# Helices against a mixed surface: a minibinder for the S23 ribosomal protein

The S23 ribosomal protein of Cyanophyceae presents a largely helical site in which nonpolar side chains lie among charged ones. A binder must cover the former without stripping the latter of water and leaving them unpaired. All structures and outcomes here are computational predictions, assessed at the interface, and none is a measurement.

Target sequence: MSQFLTRKQRYIIDQLPIRLGGIAANLARVNSFGKNPKNSKLVASLLRESAWFIEWSAPDTSLEFALELVEIQRQIVRWLADWSRIWNDELEREIVLAKSQNWSESLLIRSGLLEP

Starting binder, a 93-residue miniprotein: NKLEKKIEKMAEDADDDDDDDDDDDYDVAELLLRIMKAFLKILKKAKNKKQRRAALKLLKGMKKDWADYFSKDDELGKIFEALVNEAEEKIKQ

Here is the predicted structure of the unmutated complex.
């Protein structure tokens, strides 16, 4: 299945709560993998993929939630534009990890995956 | 629609160039184009002036974030200005 579907095509097959859960999962992985300084490339890739997933899911959410998602996207782009400096500064790196974890937890709450 | 097609094409062109740079120097243009794509679709769904103003506020914040970058890349800056103008016109509706 995955060999002849693009990443976008694989992602949009899932229902919206699962798509939002995918963003949350990537952002949680930023926090966990980012604790190892050797994982700069992996963490940047997770952030970039999160920005892609936001592009592919936000238009299907309420407008207010969509704007919150785009604010996450906006911050991710600011980080990636200056990634070498941010990753090599321990305090800046810790901010990336902490914000990503907070976003992950918020997205899980908002996604509907936790609905009874 | 012409703005949406141009943004789509530029984003696809940026994707083709990802393989030759390392992770420390990510393509800002590609990422900004993806935000613009998402934003255009979100703006089409705004139903009232309050929602359109909230969207415009976010766009203007992005313009401030990247003002220096846009001054160095005329084409991307023009596309971003077109998006802001479209949002301002929709507020009048």
């Amino acid at each position: 299945m995955s060999q002849f579907l693009t990443r976008k095509q694989r992602y949009i097959i899932d229902q919206l709560p699962i798509r939002l859960g995918g963003i949350a999962a990537n952002l949680a992985r930023v926090n966990s993998f980012g604790k190892n300084p050797k994982n700069s490339k992996l963490v940047a890739s997770l952030l970039r993929e999160s920005a892609w997933f936001i592009e592919w899911s936000a238009p299907d959410t309420s407008l207010e939630f969509a704007l919150e998602l785009v604010e996450i996207q906006r911050q991710i782009v600011r980080w990636l534009a200056d990634w070498s400096r941010i990753w090599n500064d321990e305090l800046e790196r810790e901010i990336v990890l902490a914000k990503s974890q907070n976003w992950s937890e918020s997205l899980l709450i908002r996604s509907g995956l936790l609905e009874p | 629609n012409k703005l949406e097609k141009k943004i789509e094409k530029m984003a696809e062109d940026a994707d083709d160039d990802d393989d030759d740079d390392d992770d420390d120097d990510y393509d800002v243009a590609e990422l900004l184009l993806r935000i613009m794509k998402a934003f255009l679709k979100i703006l089409k769904k705004a139903k009232n002036k309050k929602q359109r103003r909230a969207a415009l506020k976010l766009l203007k914040g992005m313009k401030k974030d990247w003002a220096d970058y846009f001054s160095k890349d005329d084409e991307l800056g023009k596309i971003f200005e077109a998006l802001v103008n479209e949002a301002e016109e929709k507020i009048k509706q």

The binder meets the site mainly through its second and third helices and a preceding loop. Mutations are always in the binder, and each variant is built on and compared with the baseline, the best design so far.

## The salt bridges and their surroundings

Where D15Y+R34Y is made, predicted affinity falls steeply, and no reliable bound pose emerges. In the baseline, binder Asp15 only grazes the target's Arg48, while binder Arg34 lies against the target's Trp52 and forms a salt bridge with its Glu55. Tyrosine cannot supply that positive charge, a plausible cause, although the mutations are not separated.

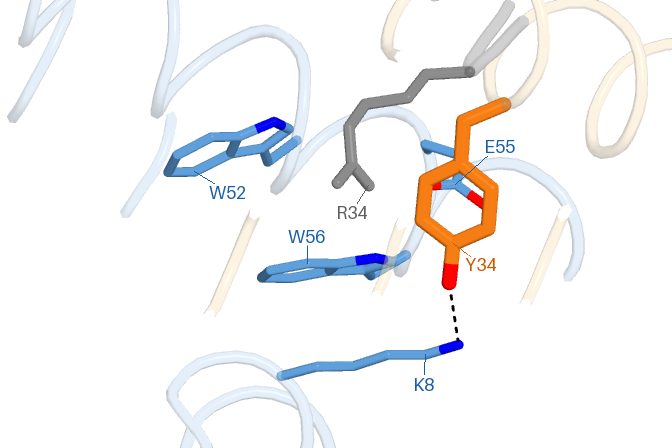
R34Y near target Trp52 and Glu55, with the old side chain gray, the new one orange and target residues blue. Dashes in these pictures mark polar contacts in a single prediction; the discussion ignores those that don't recur across predictions.

Against the same baseline, Q51M+D65W greatly lowers computed affinity and leaves the pose uncertain. On helix 3, Gln51 had touched the target's Leu63, and Asp65 had paired with its Arg74 and Arg78. Tryptophan puts a bulky neutral ring where a small anion served both arginines, which may account for the loss.

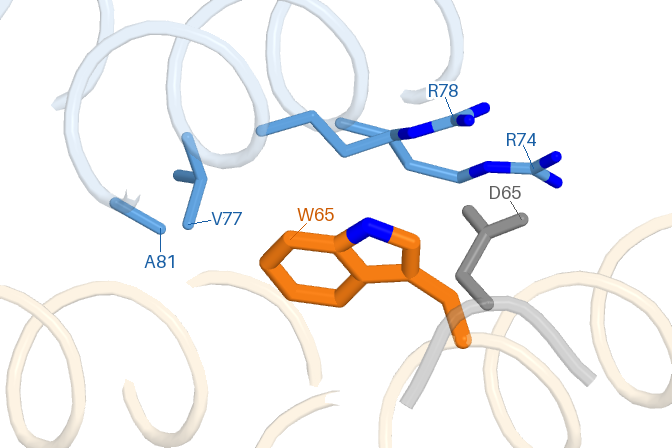
D65W beside target Arg74, Val77, Arg78 and Ala81.

The computed outcome of L43F is positive for binding, and it becomes the baseline. Neither leucine nor phenylalanine at this helix 2 position touches the target consistently, though binder Asp65 gains packing against the target's Arg78. The larger ring might settle the binder's own helices, but the contacts offer no direct explanation.

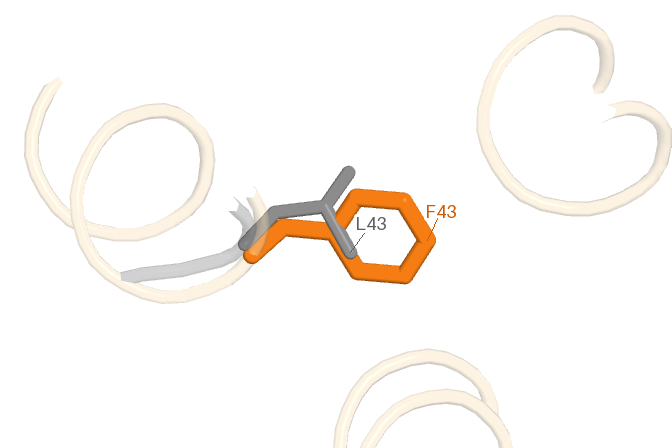
L43F, with no target residue near enough to be drawn.

The D25W+D65Q variant is predicted to bind far worse, and the model cannot place it with confidence. Binder Asp25, in the loop, had rested on the target's Ala81 and hydrogen-bonded to the backbone of its Trp83. Glutamine at 65 stays polar but gives up the charge that attracted the target's arginines. Either change could be responsible.

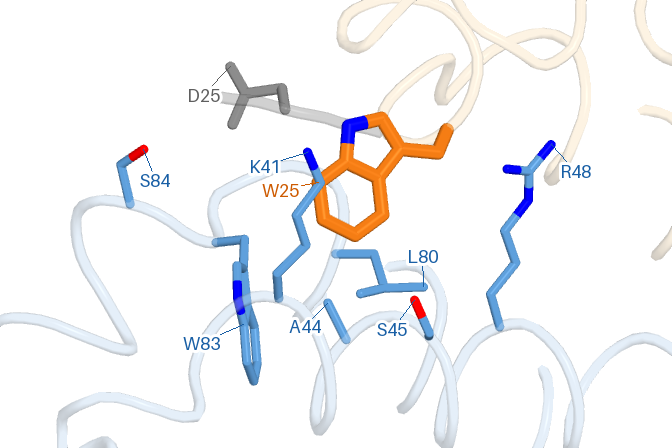
D25W, laid onto the earlier design's pose, near target Lys41, Arg48, Leu80 and Trp83.

## Along the binder's second helix

If the binder undergoes K45R, the complex is expected to form about as readily, and the mutation is not kept. Binder Lys45 donates a hydrogen bond to the backbone of the target's Pro59, and the branched tip of arginine also reaches the backbone of the target's Thr61. The extra bond brings no evident benefit, perhaps because exposed backbone is already well served by water.

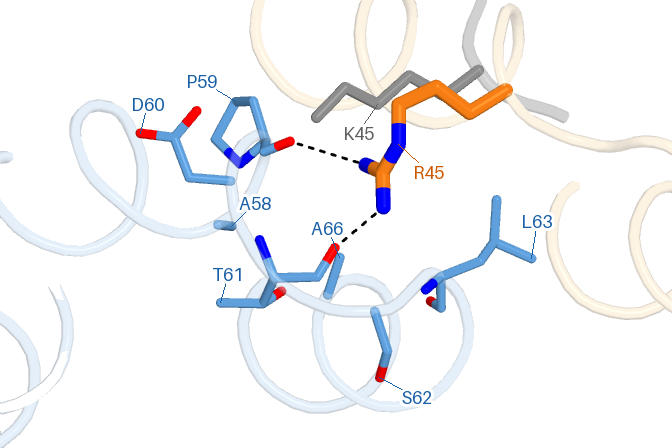
K45R beside target Pro59, Thr61 and Leu63.

For D15T+L31I, the prediction is strongly unfavorable, with no dependable pose. Binder Asp15 has no lasting contact in the baseline, whereas binder Leu31 lies on the target's Val77 and Leu80. Isoleucine is just as nonpolar but branches closer to the backbone, so shape could matter. Threonine might equally disturb helix 1.

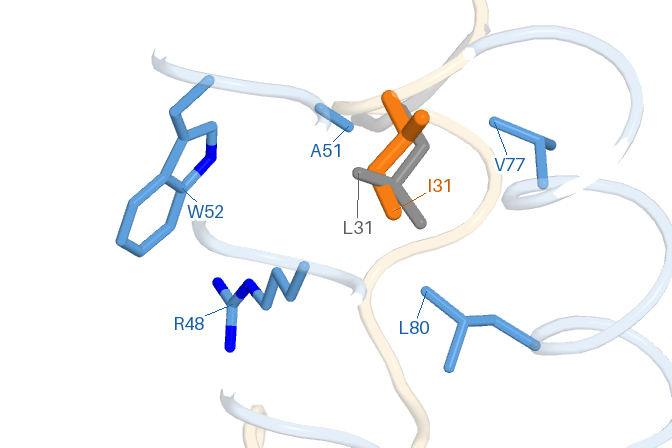
L31I near target Arg48, Trp52, Val77 and Leu80.

Where R34N+M62E is made, modelled affinity drops sharply and the binding geometry is unresolved. Asparagine, short and uncharged, seems unable to reproduce binder Arg34's hold on the target's Trp52 and Glu55. Binder Met62 had packed against the target's Arg74, and whatever charge pairing glutamate might offer there does not rescue the variant.

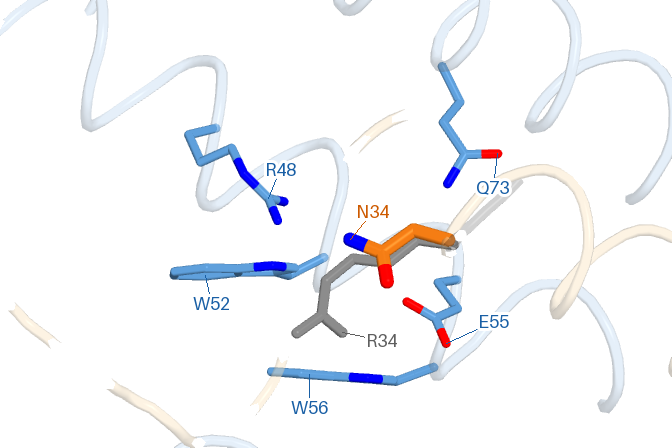
R34N near target Trp52, Glu55 and Gln73.

Relative to the baseline, D15T+R34W lowers predicted affinity severely, again without a trustworthy pose. Tryptophan could in principle stack on the target's Trp52, but it cannot replace the salt bridge to the target's Glu55. Since D15T also appears in another variant predicted to be much weaker, it remains a suspect too.

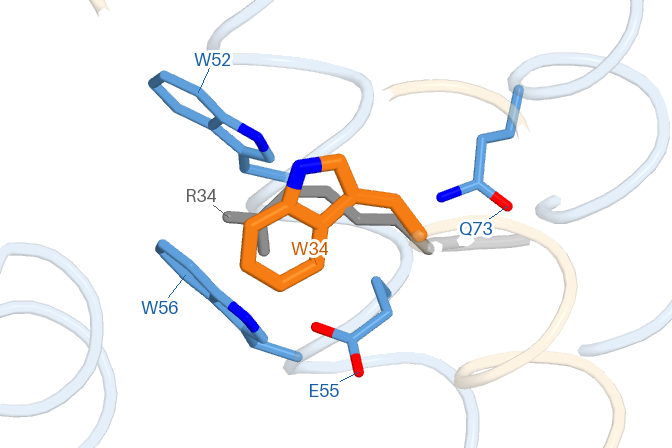
R34W near target Trp52, Glu55 and Trp56.

The computed result for R34H+K45I is strongly negative for binding, and no pose is well defined. Histidine is shorter than arginine and mostly neutral, while isoleucine cannot donate Lys45's hydrogen bond to the target's backbone. All these replacements of binder Arg34 remove its flexible reach and its charge, which suggests that both matter, though each comes with a second mutation.

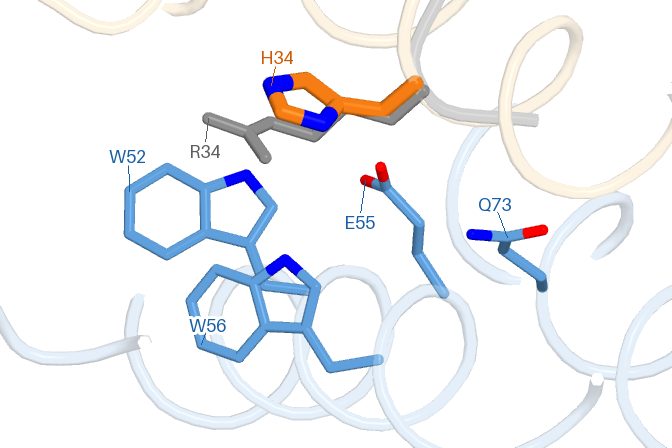
R34H near target Trp52, Glu55 and Gln73.

The A38P+I42E variant is predicted to bind worse, and its pose shifts. Binder Pro38 keeps alanine's contact with the target's Glu55 and adds its Pro59. Binder Glu42 retains the target's Ala66 and also meets that proline, but loses the Leu63 that isoleucine covered. Farther away, binder Glu30 loses its salt bridge to the target's Arg48. Proline strains a helix and a carboxylate suits a nonpolar patch poorly, so both may contribute.

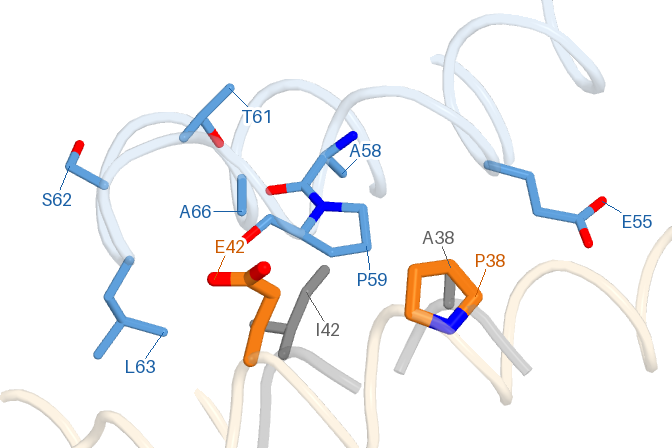
A38P+I42E near target Glu55, Pro59, Leu63 and Ala66.

## The loop and the two-helix contact face

If the binder undergoes D27K, the complex is predicted to form as readily, so the baseline stands. Asp27, in the binder's loop, has no regular partner, and lysine brings a like charge near the target's Arg48. Solvent may soften that repulsion, or new packing of binder Ile35 and Leu58 on the target's Arg74 may offset it.

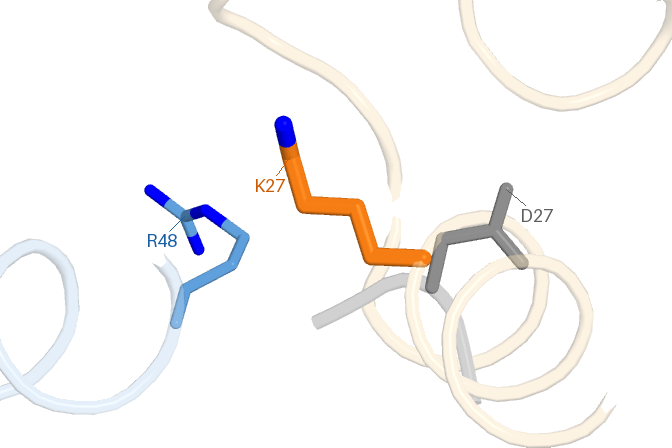
D27K beside target Arg48.

The prediction for I35L+K45R is favorable, and both mutations join L43F in the baseline. Binder Ile35 touched the target's Gln73 and Val77, whereas leucine meets its Gln73 and Arg74. Binder Arg45 bonds to the backbone of the target's Thr61, in place of Pro59, and lies along its Leu63. Binder Ala38 and Ile42 gain the target's Val70, and Ile42 also its Leu67, though binder Glu30's salt bridge is lost. Because K45R alone was neutral, leucine probably helps reseat the helix, by itself or together with arginine.

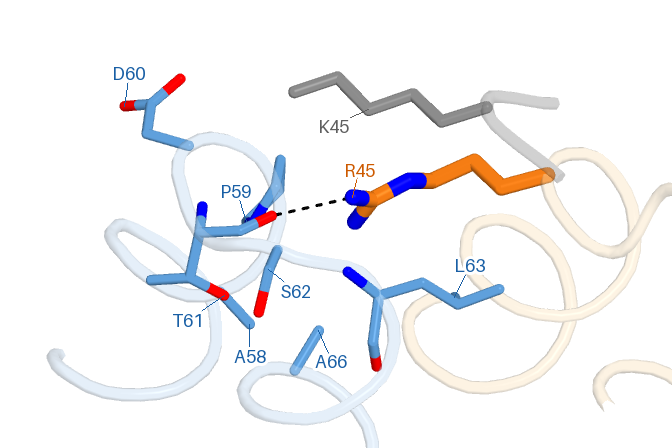
K45R near target Pro59, Thr61, Leu63 and Ala66.

Where R45Y+A54I is made, predicted affinity slips. Binder Tyr45 loses arginine's backbone hydrogen bond and only brushes the target's Leu63. On helix 3, Ile54 packs against the target's Leu67, which alanine scarcely reached, but binder Leu58 loses that same partner. The added bulk may therefore merely exchange one contact for another while a polar anchor disappears.

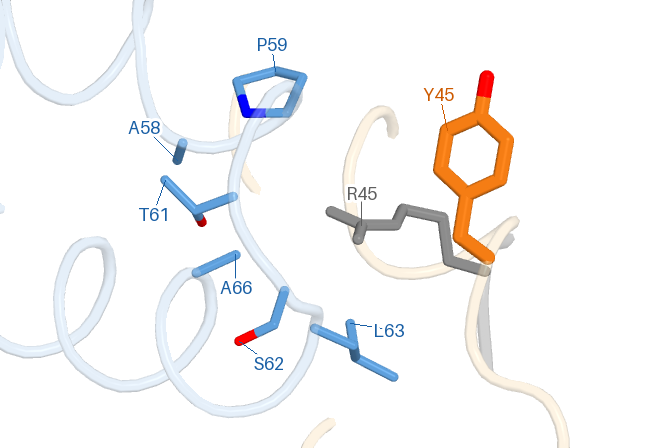
R45Y near target Pro59, Thr61 and Leu63.

Compared with the baseline, D17E+L31D leaves computed affinity about level and is not adopted. Binder position 17 makes no steady contact with either acid. Binder Asp31 keeps leucine's contact with the target's Val77, gives up its Leu80 and forms a salt bridge with its Arg48. The ion pair apparently compensates for lost packing, so this position need not be nonpolar, and the earlier D15T+L31I result cannot be read as a strict need for leucine.

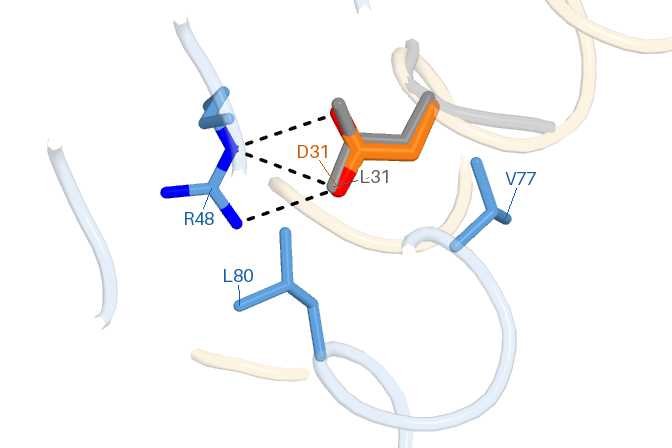
L31D beside target Arg48, Val77 and Leu80.

The computed outcome of Q51L+W66V is flat for binding, and the baseline is unchanged. Binder Leu51 keeps glutamine's contact with the target's Leu63 and adds its Glu64. Valine at 66 no longer reaches the target's Val77, Arg78 and Ala81, all covered by tryptophan. Gains elsewhere, including a backbone hydrogen bond between binder Arg34 and the target's Gln73, may compensate, or the ring may contribute less than its size suggests.

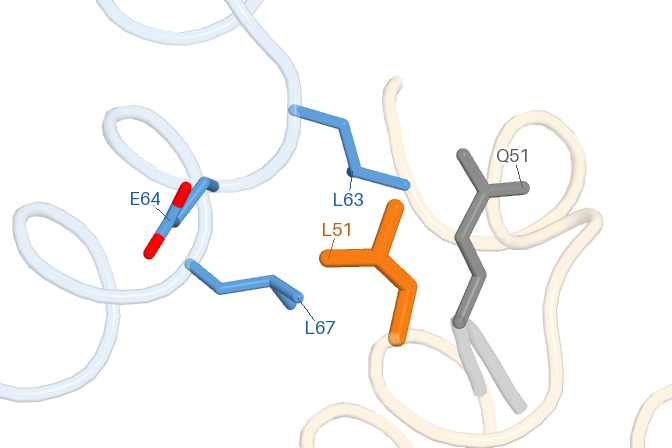
Q51L beside target Leu63, Glu64 and Leu67.

The V28T+K37E variant is predicted to bind better, and both mutations are carried forward. Threonine, similar in shape to valine, preserves binder position 28's contact with the target's Ala81. Binder Lys37 had only slight contact with the target's Glu55, and glutamate puts a like charge near it. These contacts do not explain the gain, and neither mutation is tested alone.

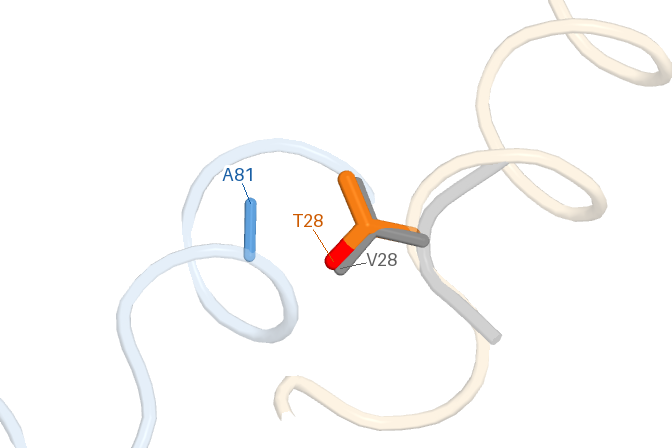
V28T beside target Ala81.

## What the target asks of a binder

The best design overall carries V28T+I35L+K37E+L43F+K45R. It is predicted to bind far better than the starting binder, with a confidently modelled interface.

Final sequence: NKLEKKIEKMAEDADDDDDDDDDDDYDTAELLLRLMEAFLKIFKRAKNKKQRRAALKLLKGMKKDWADYFSKDDELGKIFEALVNEAEEKIKQ

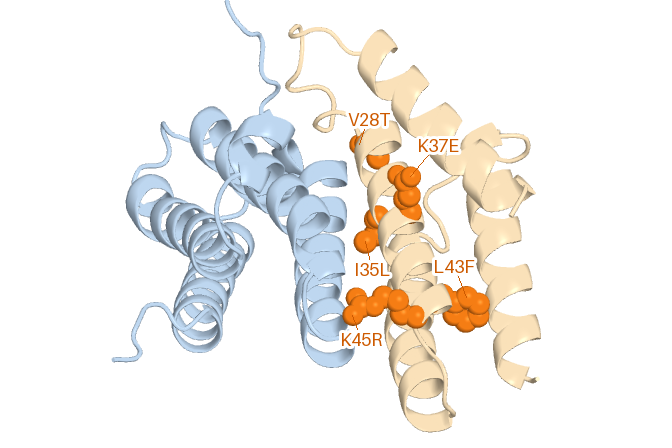
The final complex, with the target pale blue, the binder pale orange and side chains that differ from the start as orange spheres.

The predictions favor a nonpolar middle flanked by polar anchors. Binder Leu35, Ala38, Ile42 and Leu58 cover the target's surface from Leu63 to Val77, with Tyr26 and Leu31 extending the packing to its Leu80. At the flanks, the predictions favor a long cation at binder position 34 for the target's Trp52 and Glu55, a carboxylate at 65 for its Arg74 and Arg78, and a long hydrogen-bond donor at 45 for its loop backbone. Binder Phe43 helps without steady contact, and Thr28 with Glu37 is favored as a pair. Binder positions 27, 31, 51 and 66 allow some latitude.

The predictions weigh against removing the charge at binder position 34 or 65, placing tyrosine or isoleucine at 45, combining proline at 38 with an acid at 42, and the tested replacements of Asp15. All of these cautions rest on paired mutations, so the share of each residue remains an inference.